A loop tyrosine just ahead of a Cys-x-x-Cys motif marks the binding site on the target, a glutaredoxin family protein from Betaproteobacteria.

Target sequence: MTLTLLTRAYCHLCEEMRDALAPIAAAHGAAVVEVDVDADAALEARWGDLVPVLLLGDPACGVEVCHYVLDRGRAEAVLRADRLAGGAEIR

Starting minibinder, 89 residues: QSYELEFIDEEGNDVVMFYAQGLAHFRVREPNGDTYIANFRVRDDELVDPSYYARVRGRVRPLSEEEERRLLEFAERVFRELLRRIRAQ

In silico complex, binder last:
Amino acid sequence: MTLTLLTRAYCHLCEEMRDALAPIAAAHGAAVVEVDVDADAALEARWGDLVPVLLLGDPACGVEVCHYVLDRGRAEAVLRADRLAGGAEIR
Amino acid sequence: QSYELEFIDEEGNDVVMFYAQGLAHFRVREPNGDTYIANFRVRDDELVDPSYYARVRGRVRPLSEEEERRLLEFAERVFRELLRRIRAQ
């Protein structure tokens, strides 16, 4: 199971979300991939106003879990639902 | 619980203040697309530990001291308004 964390330079909230997410991802065996939105014009256009963004899945097709500040309850709920159902609606 | 205030100010800037779990994100986008961001921790209803940057056509840069000062002053006004609305609910 892969989570994508969209970040950028100079972003203290990105550091906050990264730090808060790490133990949750570890507890669920989820890999976290960080992607710099400013290195990809399509990602910047789509997500640049919302950084940091946590996505479930890869950046092209991922479903938004939360943005700006980690929603711990939603992140845990999404990770549990994905593990148990293997395809259940995330939203 | 998260809270957000978004509006267009008198200069035409698209302004957002987002607040959750002791953290705040403040964004001012000018009509030309230039965007100024300040992020904060919140302690005792005050914005503290700021970080700042500007976002221009997909590139980021730090703010000057003058830009930081102006952005902080604006953020503080908007945050007070956000708190007022939260308490009115």
């Amino acid at each position: 199971m892969t989570l994508t964390l969209l970040t950028r330079a100079y972003c203290h909230l990105c550091e906050e979300m990264r730090d808060a997410l790490a133990p949750i991802a570890a507890a669920h065996g989820a890999a976290v991939v960080e992607v710099d939105v400013d290195a990809d014009a399509a990602l910047e256009a789509r997500w640049g106003d919302l950084v940091p963004v946590l996505l479930l899945g890869d950046p092209a097709c991922g479903v938004e879990v939360c943005h700006y500040v980690l929603d711990r309850g939603r992140a845990e709920a999404v990770l549990r639902a994905d593990r148990l159902a293997g395809g259940a609606e995330i939203r | 619980q998260s809270y957000e205030l978004e509006f267009i100010d008198e200069e035409g800037n698209d302004v957002v203040m987002f607040y959750a779990q002791g953290l705040a994100h403040f964004r001012v986008r000018e009509p030309n697309g230039d965007t100024y961001i300040a992020n904060f921790r919140v302690r005792d209803d005050e914005l503290v530990d700021p970080s700042y940057y500007a976002r221009v056509r997909g590139r980021v840069r730090p703010l000057s001291e003058e830009e930081e000062r102006r952005l902080l002053e604006f953020a503080e006004r908007v945050f007070r308004e956000l708190l007022r609305r939260i308490r009115a609910q």

All structures and binding outcomes described here come from computation, not measurement. Each variant is compared with the parent sequence, the best design at that point.

## Variant 1: p.Tyr53Ser

Binder Tyr53, on strand 5, rests against target Arg8 and Tyr10. With serine there, the design is expected to be a much weaker binder. No reliable bound arrangement emerges, probably because serine is too small to cover these loop residues.

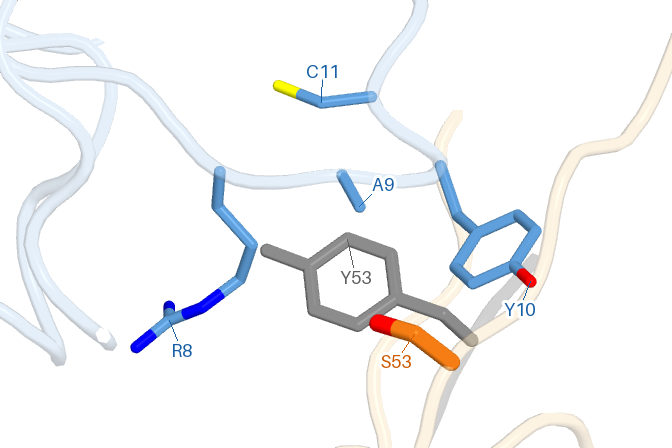
The p.Tyr53Ser substitution, with the old side chain in gray, the new one in orange and target Arg8 to Cys11 in blue. Only one of the repeated predictions is pictured each time, with dashes for its possible hydrogen bonds; the text follows the consensus of the predictions, so the two can differ.

## Variant 2: p.Leu23Ile

On binder strand 3, Leu23 contacts target Leu13, Glu16 and Val69. Predicted affinity falls with isoleucine. It still reaches Leu13 and Val69 but misses Glu16, while binder Phe18 and Ala20 leave target Val69 and binder Gln21 loses its hydrogen bond to target Leu70. Branching nearer the backbone may disturb the whole patch.

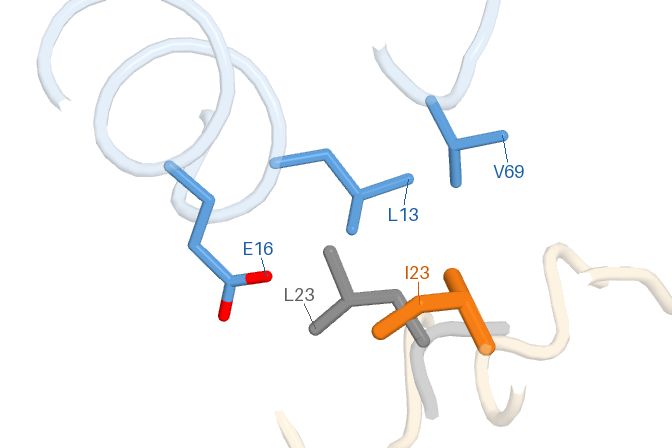
The p.Leu23Ile substitution beside target Leu13, Glu16 and Val69.

## Variant 3: p.Arg55Glu

Binder Arg55, on strand 5, forms salt bridges with target Glu44 and Asp49, touches Gly48 and lies near the like-charged Arg8. Reversing its charge is predicted to be strongly deleterious. The binder cannot be placed with confidence, plausibly because the acidic partners now repel it.

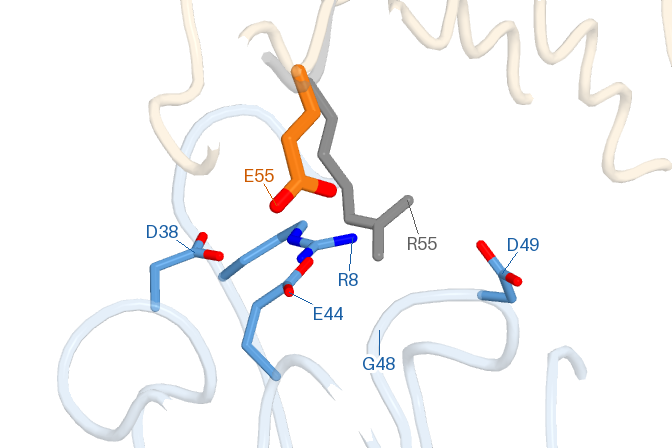
The p.Arg55Glu variant laid onto the parent's pose, near target Arg8, Glu44 and Asp49.

## Variant 4: p.Phe18Gly

Glycine replaces binder Phe18, which lies on strand 2 against target Tyr68 and Val69. The variant is predicted to bind far worse. Its position on the target becomes uncertain, which may reflect both lost hydrophobic contact and a more flexible strand.

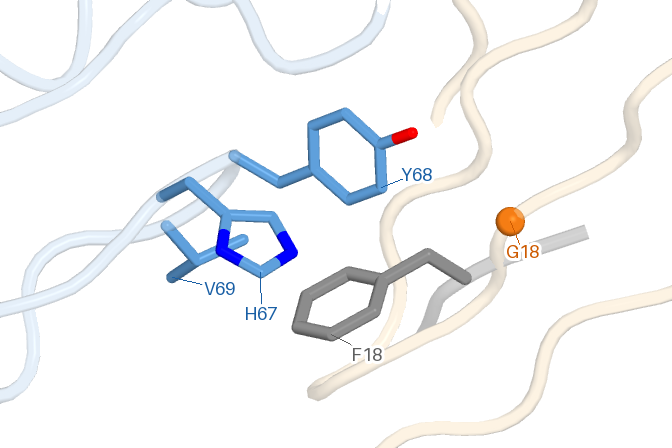
The p.Phe18Gly substitution beside target His67, Tyr68 and Val69.

## Variant 5: p.Tyr53Glu

An acidic side chain replaces the binder ring that covers target Arg8 and Tyr10. Predicted affinity falls sharply. Glutamate only grazes them, binder Pro62 leaves target Tyr10, and binder Arg55 trades target Gly48 and Asp49 for a salt bridge with Asp38. A complementary charge apparently cannot replace the ring's broad surface.

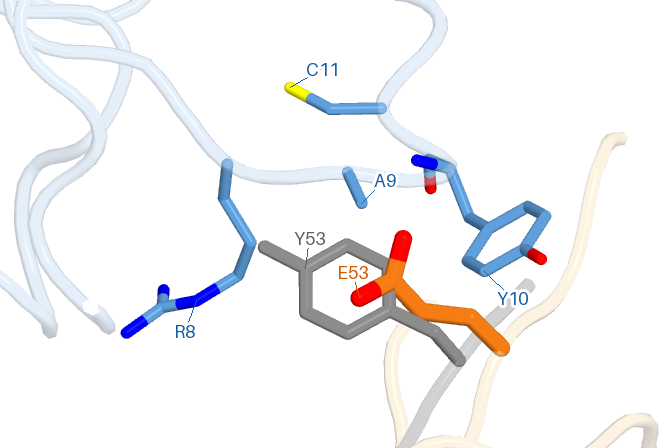
The p.Tyr53Glu substitution with target Arg8 to Cys11.

## Variant 6: p.Tyr53His

Histidine puts a smaller ring where binder Tyr53 meets target Arg8 and Tyr10. This design is expected to be a far weaker binder. The histidine touches Arg8 and hydrogen-bonds to the target Ala9 backbone, but no longer covers Tyr10. Contacts shift elsewhere, and binder Gln21 loses its bond to target Leu70. Spanning both Arg8 and Tyr10 seems to require the larger ring.

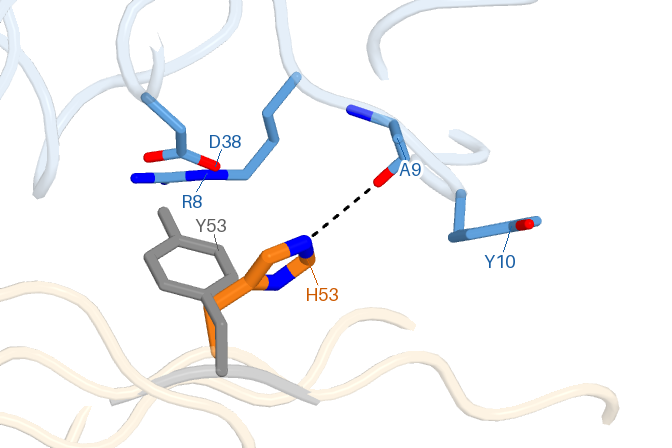
The p.Tyr53His substitution near target Arg8, Ala9 and Tyr10, with the old binder laid onto the new pose.

## Variant 7: p.Tyr52Arg

Binder Tyr52, on strand 5, only brushes target Tyr10. Arginine here is predicted to be highly deleterious. It makes no lasting target contact, although binder Ser51 gains a hydrogen bond to the Tyr10 backbone. The contacts do not explain the loss.

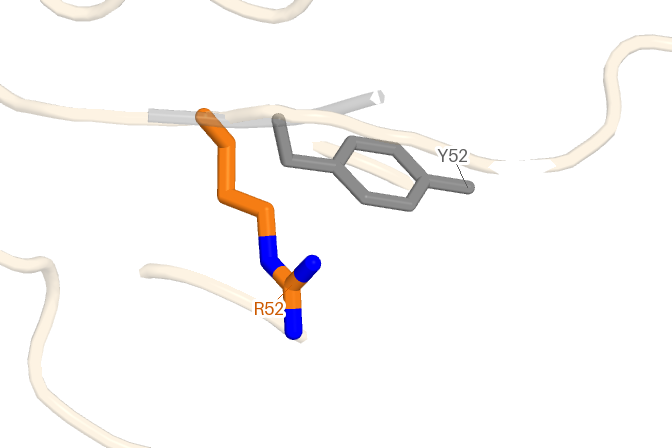
The p.Tyr52Arg substitution, with no target residue close enough to draw.

## Variant 8: p.His25Leu

Binder His25, on strand 3, sits against target Leu13 and Tyr68. The leucine variant is predicted to bind much worse. No dependable complex results, suggesting that a flat ring fits this space better than a branched aliphatic group.

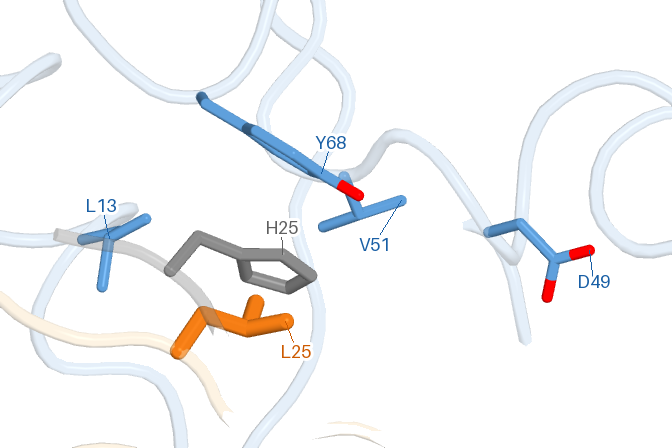
The p.His25Leu substitution among target Leu13, Asp49, Val51 and Tyr68.

## Variant 9: p.Gly58Tyr

Gly58, in a binder loop, has marginal contact with target Asp38 and Glu44. With tyrosine, predicted affinity falls. The ring merely skims those residues and target Ala41, so it may cost the loop flexibility while adding little packing.

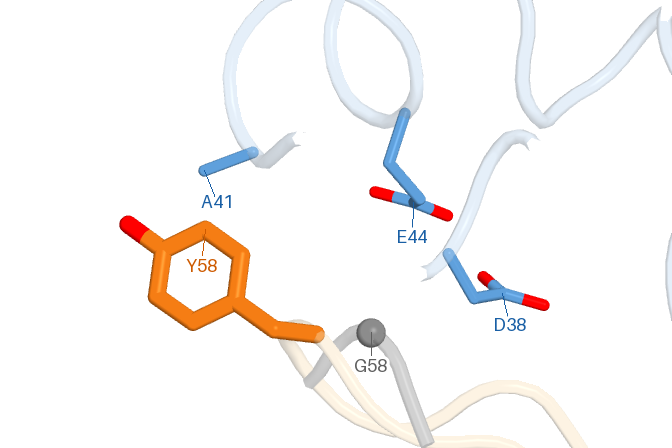
The p.Gly58Tyr substitution near target Asp38, Ala41 and Glu44.

## Variant 10: p.Arg61Trp

Tryptophan replaces binder Arg61, a strand 6 residue that scarcely reaches target Tyr10. A much weaker binder is expected. The tryptophan finds no stable partner on the target, and neighboring Pro62 loses contact with Tyr10, which may account for part of the decline.

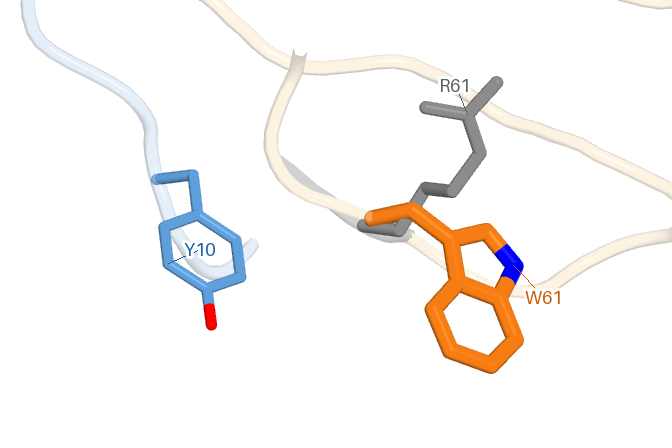
The p.Arg61Trp substitution beside target Tyr10.

## Variant 11: p.Asn39Gln

Binder Asn39, on strand 4, touches target Leu13. With glutamine, the design is predicted to bind better. That contact persists, and the extra methylene probably provides the reach for new hydrogen bonds to the target backbone at His12 and Leu13. These appear to outweigh the loss of binder Arg27's hydrogen bonds to target Asp49 and Tyr68. The substitution joins the parent sequence.

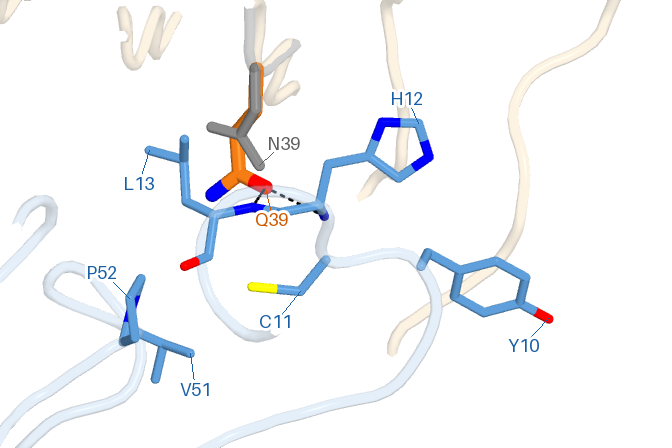
The p.Asn39Gln substitution beside target Cys11, His12 and Leu13.

## Variant 12: p.His25Phe/p.Asp49Ala

Phenylalanine replaces binder His25, which contacts target Leu13 and Tyr68, and alanine replaces the binder's own Asp49, on strand 5, whose backbone hydrogen-bonds to target His12. Together they are predicted to be beneficial, and both are carried forward.

Binder Phe25 keeps both ring contacts, whereas Ala49 has no persistent partner. Binder Gln21 gains a hydrogen bond to target Arg72, and binder Gln39 now touches target Cys11. A nonpolar ring may suit the hydrophobic surface, but neither substitution can be credited alone.

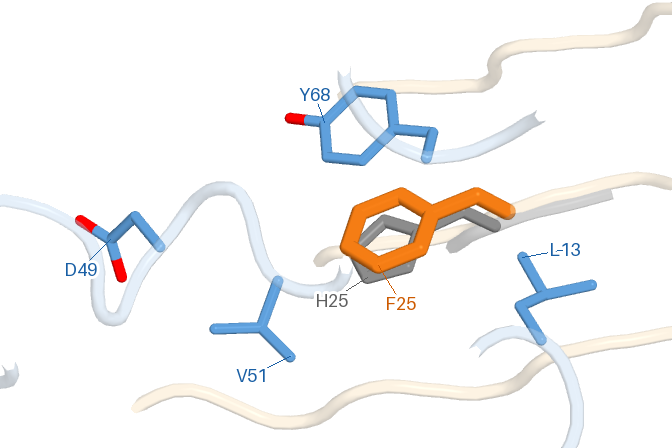
The p.His25Phe substitution among target Leu13, Asp49, Val51 and Tyr68.

## Variant 13: p.Ser51Val

Binder Ser51, on strand 5, lies against target His12. Predicted affinity falls steeply with valine. It contacts both Tyr10 and His12, and some polar contacts appear elsewhere, but binder Gln21 loses its hold on target Val69, Leu70 and Arg72. The added bulk may tilt the binder away from that edge.

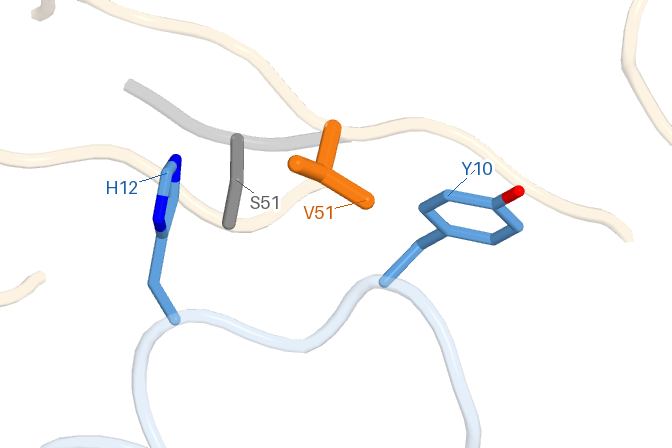
The p.Ser51Val substitution beside target Tyr10 and His12.

## Variant 14: p.Pro50Ala

Binder Pro50, also on strand 5, has no consistent target contact. With alanine, predicted affinity rises. The new residue settles against target His12, although binder Arg41 loses its salt bridge to target Glu16. Removing proline's constraint may let the strand fit more closely. This variant becomes the parent sequence.

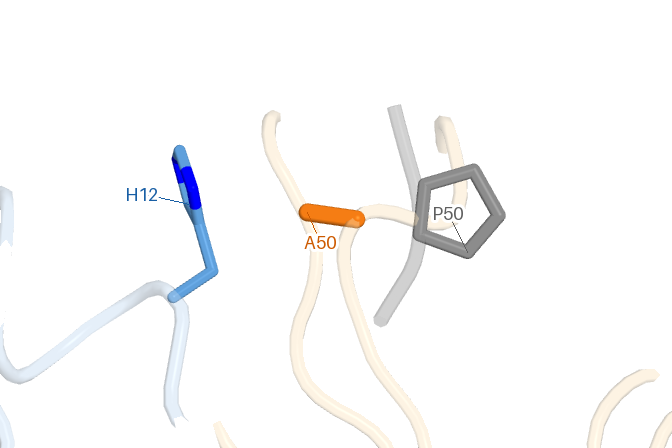
The p.Pro50Ala substitution next to target His12.

## Variant 15: p.Gln39Ser

Binder Gln39 touches target Cys11 and Leu13 and bonds to the backbone of His12 and Leu13. Shortening it to serine is predicted to be strongly deleterious. Of these contacts only the Leu13 packing survives, though binder Arg27 regains its bond to the target Asp49 backbone. Like asparagine, serine seems too short to make glutamine's hydrogen bonds.

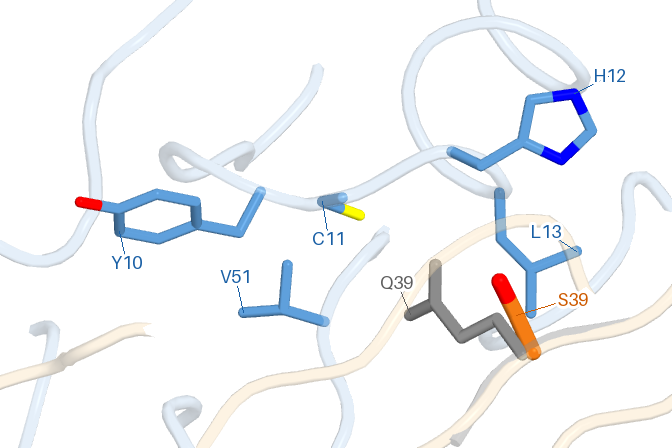
The p.Gln39Ser substitution beside target Cys11, His12 and Leu13.

## Variant 16: p.Arg55Asn

Asparagine replaces binder Arg55, which pairs with target Glu44 and Asp49 and rests on Gly48. The variant is predicted to bind far worse. Asparagine offers only a hydrogen bond to Glu44, and binder Tyr53 loses one to target Arg8, while binder Arg41 regains target Glu16. As with glutamate, the likely cause is the loss of a long, positive side chain.

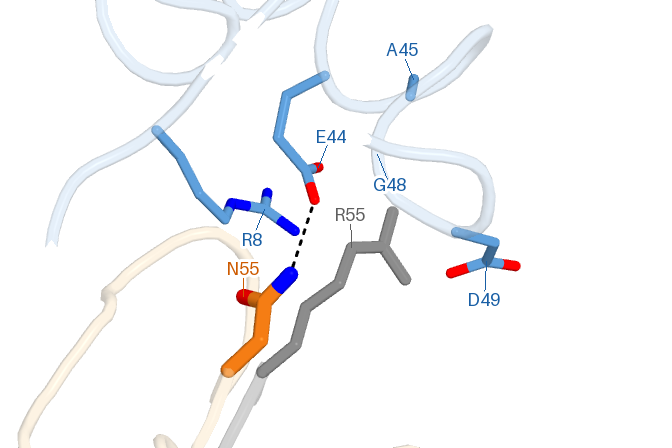
The p.Arg55Asn substitution near target Arg8, Glu44, Gly48 and Asp49.

## Final design and target preferences

The best design carries p.His25Phe/p.Asn39Gln/p.Asp49Ala/p.Pro50Ala. It is expected to be a much stronger binder than the starting design, and its interface is modelled with confidence.

Final sequence: QSYELEFIDEEGNDVVMFYAQGLAFFRVREPNGDTYIAQFRVRDDELVAASYYARVRGRVRPLSEEEERRLLEFAERVFRELLRRIRAQ

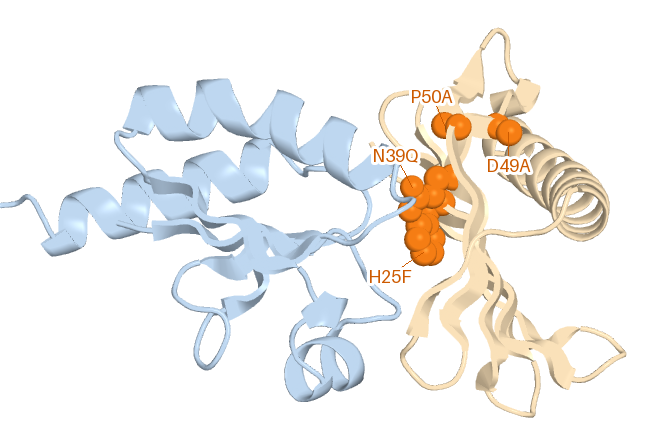
The final complex, with the target in pale blue, the binder in pale orange and the substituted side chains as orange spheres.

On the hydrophobic surface of target Leu13, Tyr68 and Val69, the predictions favor aromatic rings at binder positions 18 and 25 and leucine at 23, with binder Gln21 bonding to target Leu70 and Arg72. Around target His12, they favor glutamine at binder position 39 to reach the backbone, a small serine at 51 and alanine over proline at 50. They also favor tyrosine at 53 across target Arg8 and Tyr10, and arginine at 55 to bridge target Glu44 and Asp49.

The predictions argue against smaller side chains at binder positions 18, 39, 53 and 55, β-branching at 23 and 51, and leucine at 25. At the rim, they favor keeping binder Tyr52, Gly58 and Arg61, where the bulky replacements tried gain no firm contact.